# Side-chain substitutions in a minibinder against an Escherichia coli EAL domain

The site on this EAL domain-containing protein from Escherichia coli poses a mixed chemical problem. Its helices present hydrophobic side chains interspersed with polar and charged ones, and a neighbouring glycine-containing loop offers backbone groups for hydrogen bonding. A binder has to cover the nonpolar surface without leaving the polar groups short of partners. All structures and binding outcomes described here come from computational prediction, not measurement.

Target sequence: MQKNHYLKNSYLILNQCQNFFLKNNTFCSLNVDEEMAHILISESSLLSLLKSIPFLWLEINEMAIRKKPRQSFAIQKLSEVCRLMMDDFGTGNTSFSALRSEIFSAVKIDKKLLWHHTTDKNDLLCIVTQLRMLCPIVIAEGVETPNYKKEAIRAGAYGLQGWLFPGCYFDNLEHISVA

Starting sequence of the 77-residue minibinder: MSPIKAKYYADEELGILAKIFEAPDGRKFLNALIDTKDEEKAKEVIEKFAKKKGLKIEIRKAIPLGDIYLVLSRIIQ

Predicted starting complex, target first:
Amino acid sequence: MQKNHYLKNSYLILNQCQNFFLKNNTFCSLNVDEEMAHILISESSLLSLLKSIPFLWLEINEMAIRKKPRQSFAIQKLSEVCRLMMDDFGTGNTSFSALRSEIFSAVKIDKKLLWHHTTDKNDLLCIVTQLRMLCPIVIAEGVETPNYKKEAIRAGAYGLQGWLFPGCYFDNLEHISVA
Amino acid sequence: MSPIKAKYYADEELGILAKIFEAPDGRKFLNALIDTKDEEKAKEVIEKFAKKKGLKIEIRKAIPLGDIYLVLSRIIQ
């Protein structure tokens, strides 16, 4: 009930911001937990609304899908209608099975990973390149300076998030600037 | 620049996802994601994988990525 209401409100806000994202060829993401995923696939009106918002990606905690078959089905179903992003890579919740599932279109590397490896430019390139063998799109979080932007783009990141980029900010919504 | 041709391998028992490729200058590499938090274990796993493939490697770097490691190595034989 509470999460159903939250999802409907998020869609309303996204419809109001649609012109911004389409005009700027940018994306946003919404954090979705296990219960939200189940609600989305169970209610045809919410699923139809999701299909109508092509600039919306769903961010999913990789741990939420490892051991719960029902949740894996929900995630697989969602992957058929929108882009899914694995969240929090590099924070200690990485799974080989989730990375290899091919249901994720993108992986978001944590800001600490970006910040730690920008001083060794070859390290960041190797990290992004290897991740792209599993998920074709890498999003760099924590892009707070032009130097971080430059190094993330050089490493092959597709999208960027951080203070450097203005955009819509809503509860659990994040703006993705295309690199 | 032409696409780099790479061969990809998975060994679930070892917990490794490996990429073997050749750089434009002819050097060959084995880079791998390894399912461990332990740097020394990660090095052991990539060496075991290399041995199974009949490859001799020189480990260049081990980079922690949360609960896994990225190990960069050069194939020397």
């Amino acid at each position: 009930m509470q999460k159903n209401h939250y999802l409907k409100n998020s869609y309303l806000i996204l419809n109001q911001c649609q012109n911004f994202f389409l005009k700027n060829n940018t994306f946003c993401s919404l954090n979705v937990d296990e219960e939200m995923a189940h609600i989305l696939i169970s209610e045809s009106s919410l699923l139809s609304l999701l299909k109508s918002i092509p600039f919306l990606w769903l961010e999913i905690n990789e741990m939420a899908i490892r051991k719960k078959p029902r949740q894996s089905f929900a995630i697989q179903k969602l992957s058929e209608v929108c882009r899914l992003m694995m969240d929090d890579f590099g924070t200690g919740n990485t799974s080989f099975s989730a990375l290899r599932s091919e249901i994720f279109s993108a992986v978001k590397i944590d800001k600490k990973l970006l910040w730690h490896h920008t001083t060794d430019k070859n390290d960041l390139l190797c990290i992004v390149t290897q991740l792209r063998m599993l998920c074709p799109i890498v999003i760099a979080e924590g892009v707070e300076t032009p130097n971080y932007k430059k190094e993330a783009i050089r490493a092959g990141a597709y999208g960027l998030q951080g203070w450097l980029f203005p955009g819509c900010y809503f509860d659990n919504l994040e703006h993705i600037s295309v690199a | 620049m032409s696409p780099i041709k790479a061969k990809y391998y998975a060994d679930e028992e070892l917990g490794i996802l490996a990429k073997i490729f050749e750089a434009p200058d002819g050097r060959k590499f084995l880079n791998a994601l390894i399912d461990t938090k332990d740097e020394e274990k990660a090095k052991e796993v990539i060496e075991k994988f290399a041995k199974k493939k009949g490859l001799k490697i020189e480990i260049r770097k081990a980079i922690p990525l949360g609960d896994i490691y990225l190990v960069l190595s050069r194939i020397i034989q």

In the starting model, the binder's strands lie against target helix residues from Asp123 to Leu134, while a binder loop carrying Leu65 and Ile68 meets target Phe89. Every substitution is in the binder, and each mutant is compared with the parent sequence, meaning the best design up to that point.

## I68V

Our model estimates that I68V diminishes binding. Binder Ile68 touches both Phe89 and Phe96 of the target, whereas valine, one carbon shorter, keeps only Phe96. The lost reach probably outweighs a new backbone hydrogen bond between binder Leu17 and target Gln130. Ile68 stays.

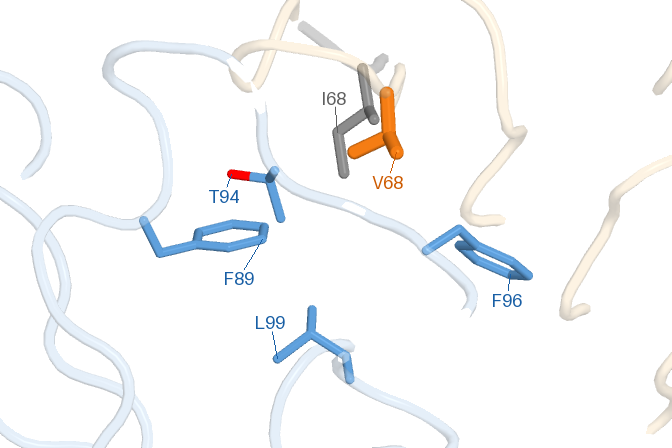
I68V near target Phe89 and Phe96, with the old side chain in gray, the new one in orange and target residues in blue. Only one of the repeated predictions is pictured each time, with dashes for its possible hydrogen bonds; the discussion ignores those that don't recur across predictions.

## G66S

In this model, G66S appears to leave the binder worse at binding the target. Binder Gly66 only grazes the target loop from Gly90 to Gly92, and the serine mutant cannot be placed reliably. Glycine may allow a backbone conformation or close approach that serine hinders, so its slight contact could understate its role. Gly66 is retained.

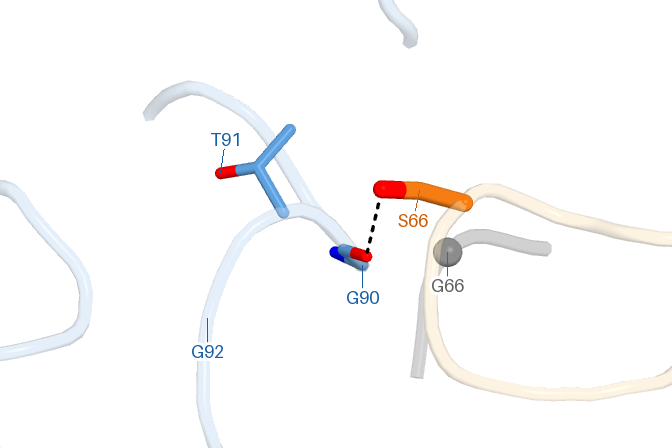
G66S beside target Gly90, Thr91 and Gly92.

## L33F

With L33F in place, the binder is predicted to bind the target much better. On the binder's third strand, Leu33 rests against target Gln130 and Leu134. Phenylalanine keeps both and also reaches target Phe89 and Leu131, suggesting that the ring fills hydrophobic space that leucine leaves open. Binder Leu17 gains a backbone hydrogen bond to target Gln130, while binder Leu65 and Leu70 lose touch with target Ile127 and Cys126, respectively. This mutant becomes the parent sequence.

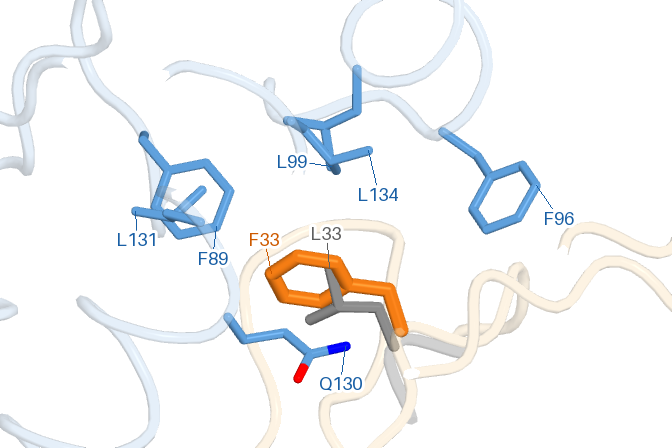
L33F among target Phe89, Gln130, Leu131 and Leu134.

## D35F, G66Q, D67I and L72V

The complex bearing D35F, G66Q, D67I and L72V is predicted to be far looser than that of the parent sequence. In the parent, binder Gly66 and Asp67 form backbone hydrogen bonds with target Thr91 and Thr94, binder Asp35 touches target Phe96, and binder Leu72 touches target Cys126. The mutant has no dependable docking arrangement. Bulkier residues may disturb the pairing of the two loops, but no substitution can be singled out, and none is kept.

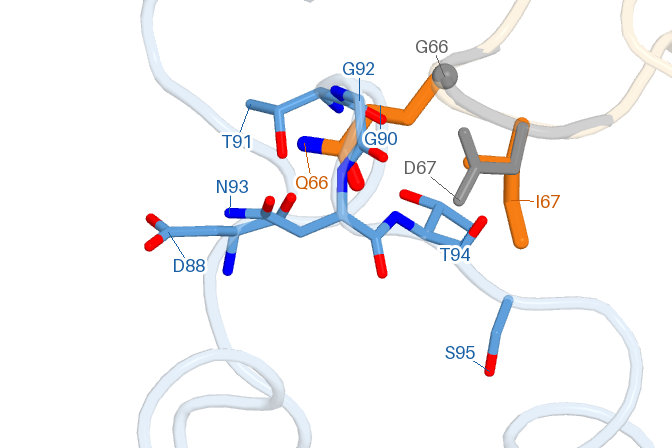
D67I and G66Q near target Gly90 to Ser95, with the mutant laid onto the earlier design's pose.

## L65M

Our model estimates that L65M weakens binding. Like leucine, methionine at this binder loop position contacts target Phe89 and Leu113, and it adds Ile127. The binder shifts, however, losing the salt bridge from its Glu12 to target Arg100 and the backbone hydrogen bonds from its Leu17 and Asn31 to target Gln130. The new contacts apparently fail to compensate, and Leu65 stays.

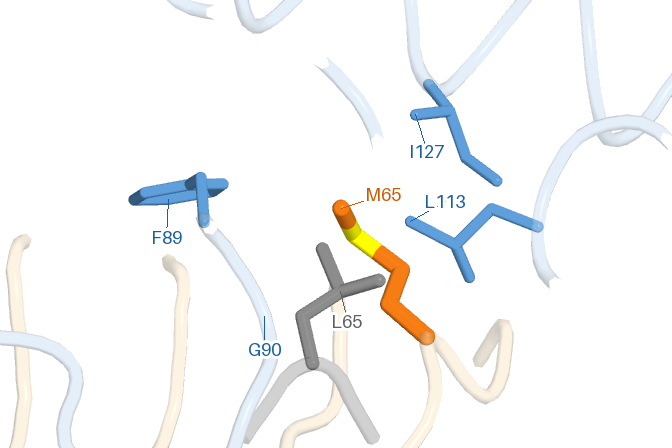
L65M near target Phe89, Leu113 and Ile127.

## D35K

In this model, D35K appears to make the binder less effective at binding. Lysine preserves the contact that binder Asp35 makes with target Phe96 and adds a hydrogen bond to the backbone of target Thr94. The charge reversal comes with a shifted pose in which binder Glu12 and Leu17 both leave target Arg100. Those more distant losses may explain the result. Asp35 is retained.

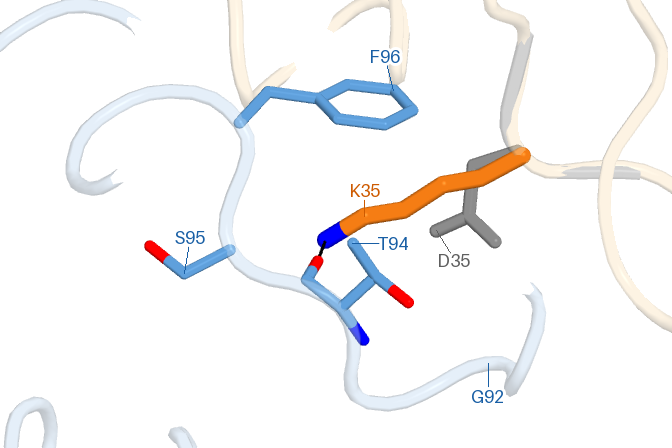
D35K near target Thr94 and Phe96, with the old binder laid onto the new pose.

## Y8F, N31Q, F33Y and D67N

With Y8F, N31Q, F33Y and D67N in place, the binder is expected to bind much worse. The parent uses Tyr8 against target Met133, the Asn31 backbone against target Gln130, Phe33 against the hydrophobic patch and Asp67 against target Thr94. Although each change is chemically modest, the model finds no convincing complex. A tyrosine hydroxyl could be costly to bury beside target Leu131 and Leu134, but this mutant does not isolate that effect. The parent sequence stands.

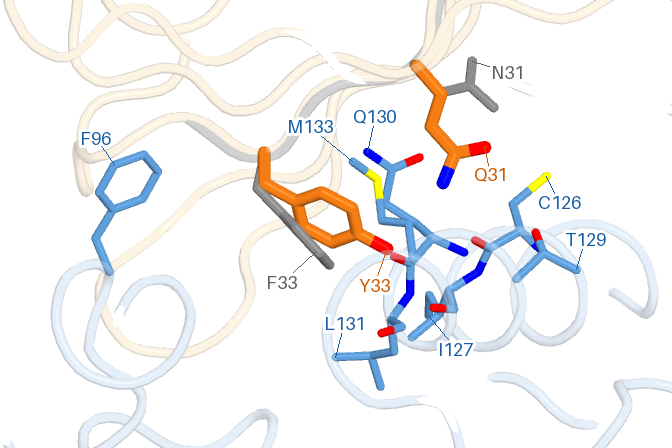
F33Y and N31Q near target Phe96, Gln130 and Leu131, with the mutant laid onto the earlier design's pose.

## D67Y

The complex bearing D67Y is likely, by prediction, to be far looser than the parent complex. Binder Asp67 lies against target Thr94 and pairs with it backbone to backbone. Tyrosine instead pairs with target Gly90 and leans on Thr91 and Gly92, while binder Leu17 loses its hydrogen bond to target Gln130. The large ring seems to change how the loops align, and Asp67 is kept.

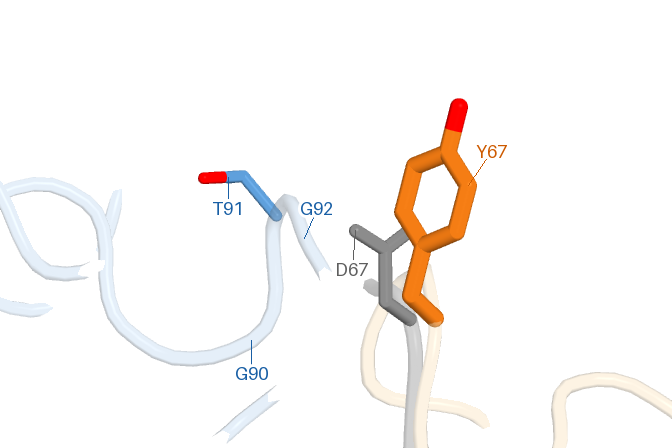
D67Y beside target Gly90, Thr91 and Gly92, with the old binder laid onto the new pose.

## L17W, K61N, L65R and I68Y

Our model estimates that L17W, K61N, L65R and I68Y together greatly diminish binding. The set enlarges binder Leu17 and Ile68, both next to target Phe96, and puts a positive charge where binder Leu65 meets target Phe89 and Leu113. It also removes the charge through which binder Lys61 pairs with target Asp120 and Asp123. No trustworthy pose emerges, so crowding and electrostatics cannot be separated. All are discarded.

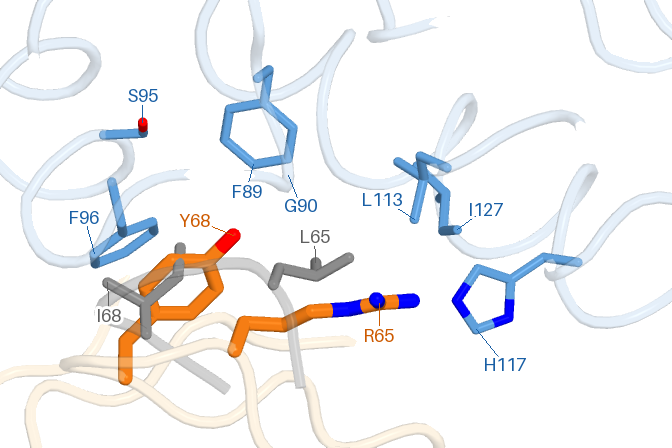
L65R and I68Y near target Phe89, Phe96 and Leu113.

## D35G

In this model, D35G appears to leave the binder with lower affinity. Without a side chain, binder position 35 scarcely reaches target Phe96. The pose shifts and, as with D35K, the salt bridge from binder Glu12 to target Arg100 breaks. Since both lysine and glycine fall short, aspartate may help hold this loop in position. It stays.

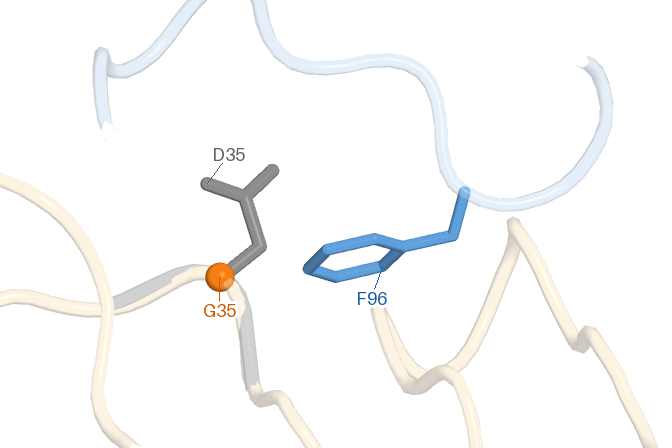
D35G beside target Phe96, with the old binder laid onto the new pose.

## L65I

With L65I in place, predicted binding is much worse. Isoleucine keeps leucine's contacts with target Phe89 and Leu113 and adds Ile127, yet the binder moves and loses the same links to target Arg100 and Gln130 as with L65M. Branching near the backbone may constrain the loop, although the contacts do not explain why the penalty exceeds that of methionine. Leu65 is retained.

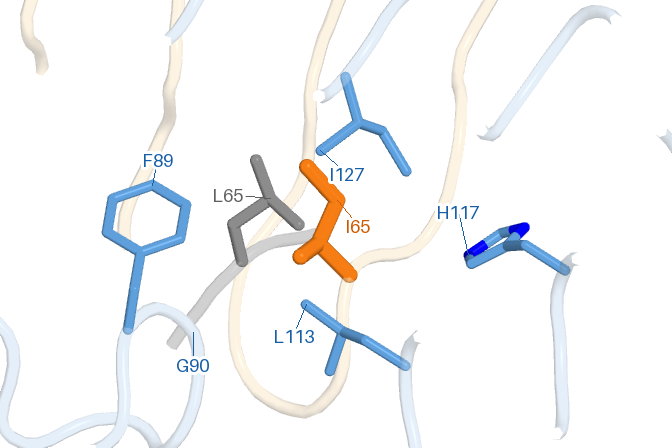
L65I near target Phe89, Leu113 and Ile127.

## F21Q

The complex bearing F21Q is predicted to be tighter than that of the parent sequence. Phe21, on the binder's second strand, has no consistent target contact. Glutamine hydrogen-bonds to target Gln130 and lies against Met133, so a flexible amide appears to suit this partly polar helix face. The pose adjusts, bringing binder Leu17 to target Leu99, while binder Phe33 leaves target Phe89 and the backbone bonds to target Gln130 are lost. F21Q joins L33F in the parent sequence.

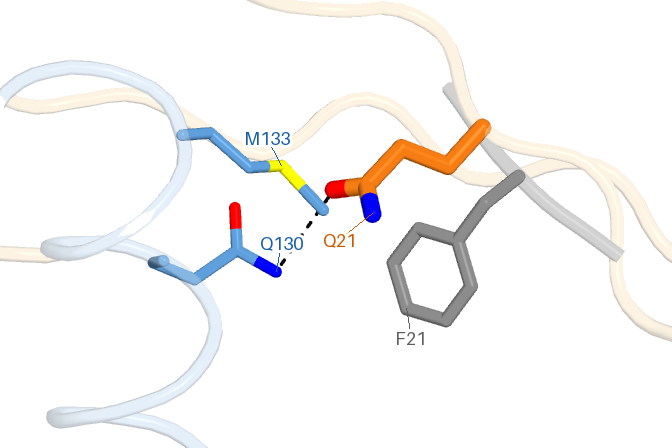
F21Q beside target Gln130 and Met133.

## K7L, L17Y, Q21Y and I68G

Our model estimates that K7L, L17Y, Q21Y and I68G sharply reduce binding. Binder position 7 makes no lasting contact with either side chain, and Tyr17 trades target Leu99 for Ser97. Binder Tyr21 loses the contacts with target Gln130 and Met133, while Gly68 gives up target Phe89 and Ser95 and only brushes Phe96. The losses at positions 21 and 68 are plausible causes, though neither is isolated. The parent sequence is unchanged.

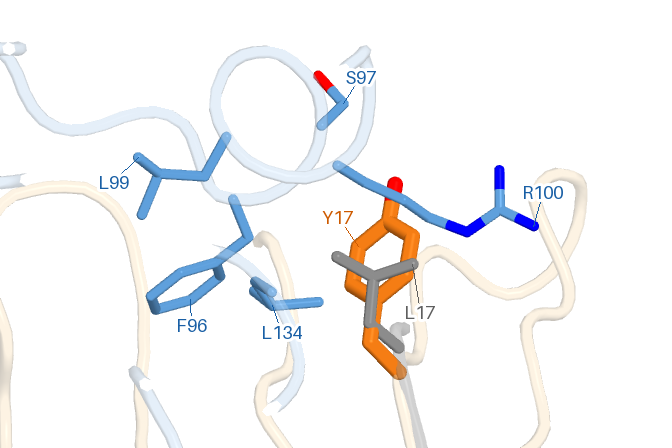
L17Y near target Phe96, Ser97, Leu99 and Arg100.

## Y8F, Q21Y, I34V and G66S

In this model, Y8F, Q21Y, I34V and G66S appear to leave the binder far worse at binding. Binder Phe8 and Ser66 gain contacts with target Met133 and Thr91, respectively, and binder position 34 remains marginal. Tyr21 again lacks the hydrogen bond to target Gln130, and binder Phe33 withdraws from target Leu99 and Leu134. G66S was unfavorable alone in the starting design and may contribute here too. None is carried forward.

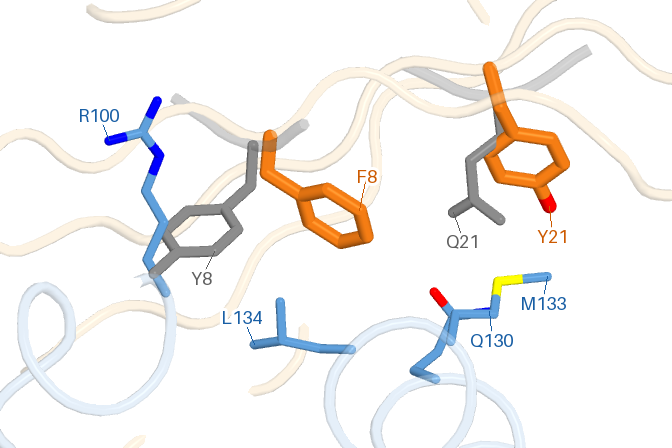
Y8F and Q21Y near target Arg100, Gln130, Met133 and Leu134, with the old binder laid onto the new pose.

## I68F

With I68F in place, the binder is expected to bind the target much worse. Binder Ile68 spans target Phe89, Ser95 and Phe96, but the ring retains only Phe96. Binder Leu17 also loses target Leu99, and binder Asp67 loses target Asn93. In this pose, the larger, flat side chain apparently fits less well than isoleucine, which is kept.

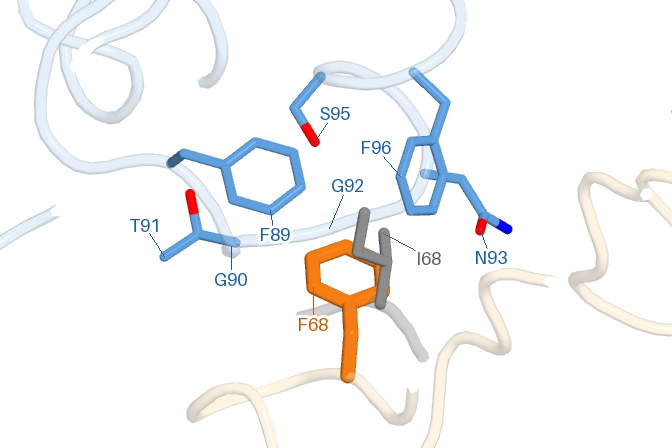
I68F near target Phe89, Ser95 and Phe96.

## K19D, R27E, F29Y and I68F

The complex bearing K19D, R27E, F29Y and I68F is predicted to be tighter than the parent complex. Binder Asp19 keeps the contact with target Met133. Binder positions 27 and 29 previously had no stable partners; now Glu27 just reaches target Lys121 and Asn122, and Tyr29 hydrogen-bonds to target Asn122 and lies against Cys126. Binder Asp25 gains a salt bridge to target Lys121, perhaps helped by the more negative surroundings.

In the shifted pose, binder Phe68 meets target Thr94, Ser95, Phe96 and Leu99. Because I68F alone is strongly unfavorable, the accompanying substitutions seem to accommodate the ring or offset its cost, but their individual shares are unknown. All four enter the parent sequence.

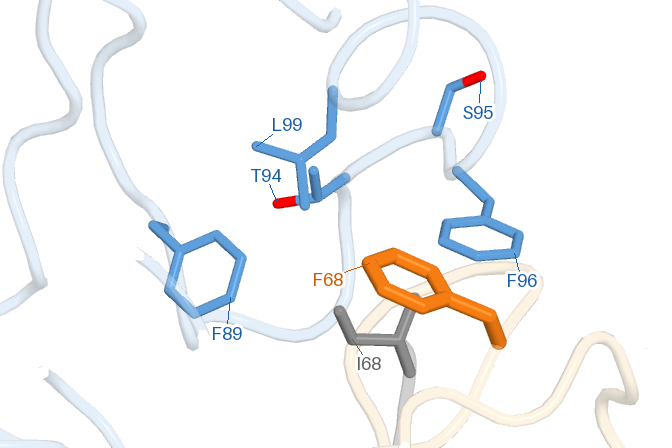
I68F among target Thr94, Ser95, Phe96 and Leu99.

## E27A, A32I, F33W and L70Y

Our model estimates that E27A, A32I, F33W and L70Y greatly weaken binding. Binder Glu27 and Ala32 make only glancing contacts, but Phe33 sits among target Phe96, Leu99, Gln130, Leu131 and Leu134, and binder Leu70 meets target Ile127 and Gln130. The mutant cannot be docked with confidence. Enlarging both central side chains may overfill the interface, although the other changes could contribute. The set is dropped.

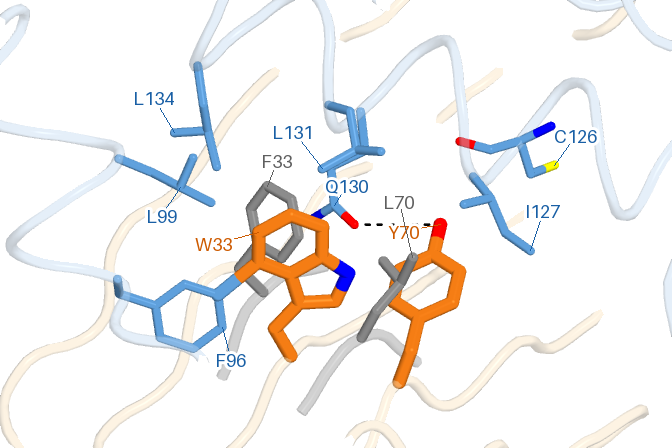
F33W and L70Y near target Phe96, Ile127, Gln130 and Leu134.

## Y8L, A18E, Q21M and L65D

In this model, Y8L, A18E, Q21M and L65D appear to leave the binder no better or worse at binding. Binder Leu8 loses target Met133, position 18 stays marginal, and Met21 extends from target Thr129 to Leu125 and Cys126. Binder Asp65 keeps target Phe89 and hydrogen-bonds to Thr94 and the backbone of Gly90, Gly92 and Asn93, while binder Asp67 loses its backbone pairing with target Thr94. Gains and losses may cancel, and position 65 evidently need not be hydrophobic in this setting. The parent sequence is retained.

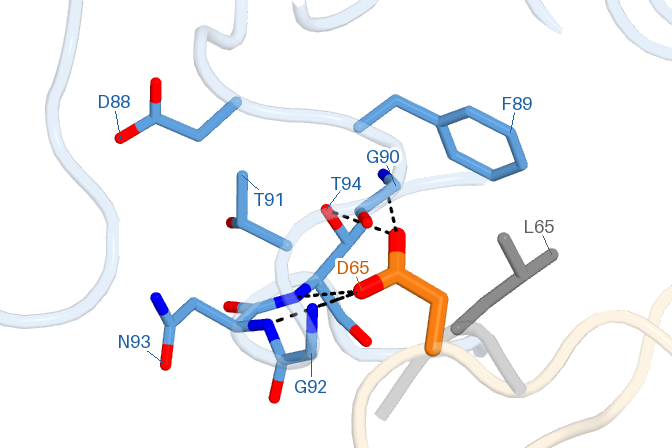
L65D beside the target loop from Phe89 to Thr94.

## The resulting design

The best design carries K19D, F21Q, R27E, F29Y, L33F and I68F. It is predicted to bind far better than the starting design, and its interface is modelled with confidence.

Final sequence: MSPIKAKYYADEELGILADIQEAPDGEKYLNAFIDTKDEEKAKEVIEKFAKKKGLKIEIRKAIPLGDFYLVLSRIIQ

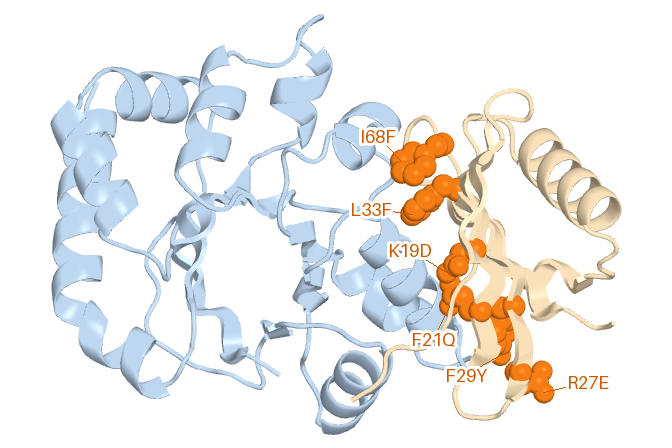
The final complex, with the target in pale blue, the binder in pale orange and side chains that differ from the start as orange spheres.

## What the predictions favor at this site

The predictions favor a hydrophobic centre built around phenylalanine at binder position 33, against target Phe96, Leu99, Leu131 and Leu134. Binder Leu17, Ile63, Leu70 and Leu72 extend the nonpolar surface. Position 68 needs enough bulk to reach beyond target Phe96: isoleucine serves, and phenylalanine is favored only together with K19D, R27E and F29Y.

Around this centre, the favored design uses complementary polar groups. Binder Arg60 and Lys61 face target Asp123, with Lys61 also reaching Asp120, while binder Asp25 and Tyr29 engage target Lys121 and Asn122. Glutamine is preferred to phenylalanine at position 21, although its hydrogen bond to target Gln130 does not persist in the final pose.

The loops facing target Phe89 to Phe96 are best left with Asp35, Gly66 and Asp67, and with leucine rather than methionine or isoleucine at position 65. Tyrosine or tryptophan at position 33 and tyrosine at position 21 also warrant caution, though they appear only in combined mutants. Above all, the predictions argue against judging a substitution by its own new contacts, since a local gain can come with a shift that costs interactions elsewhere.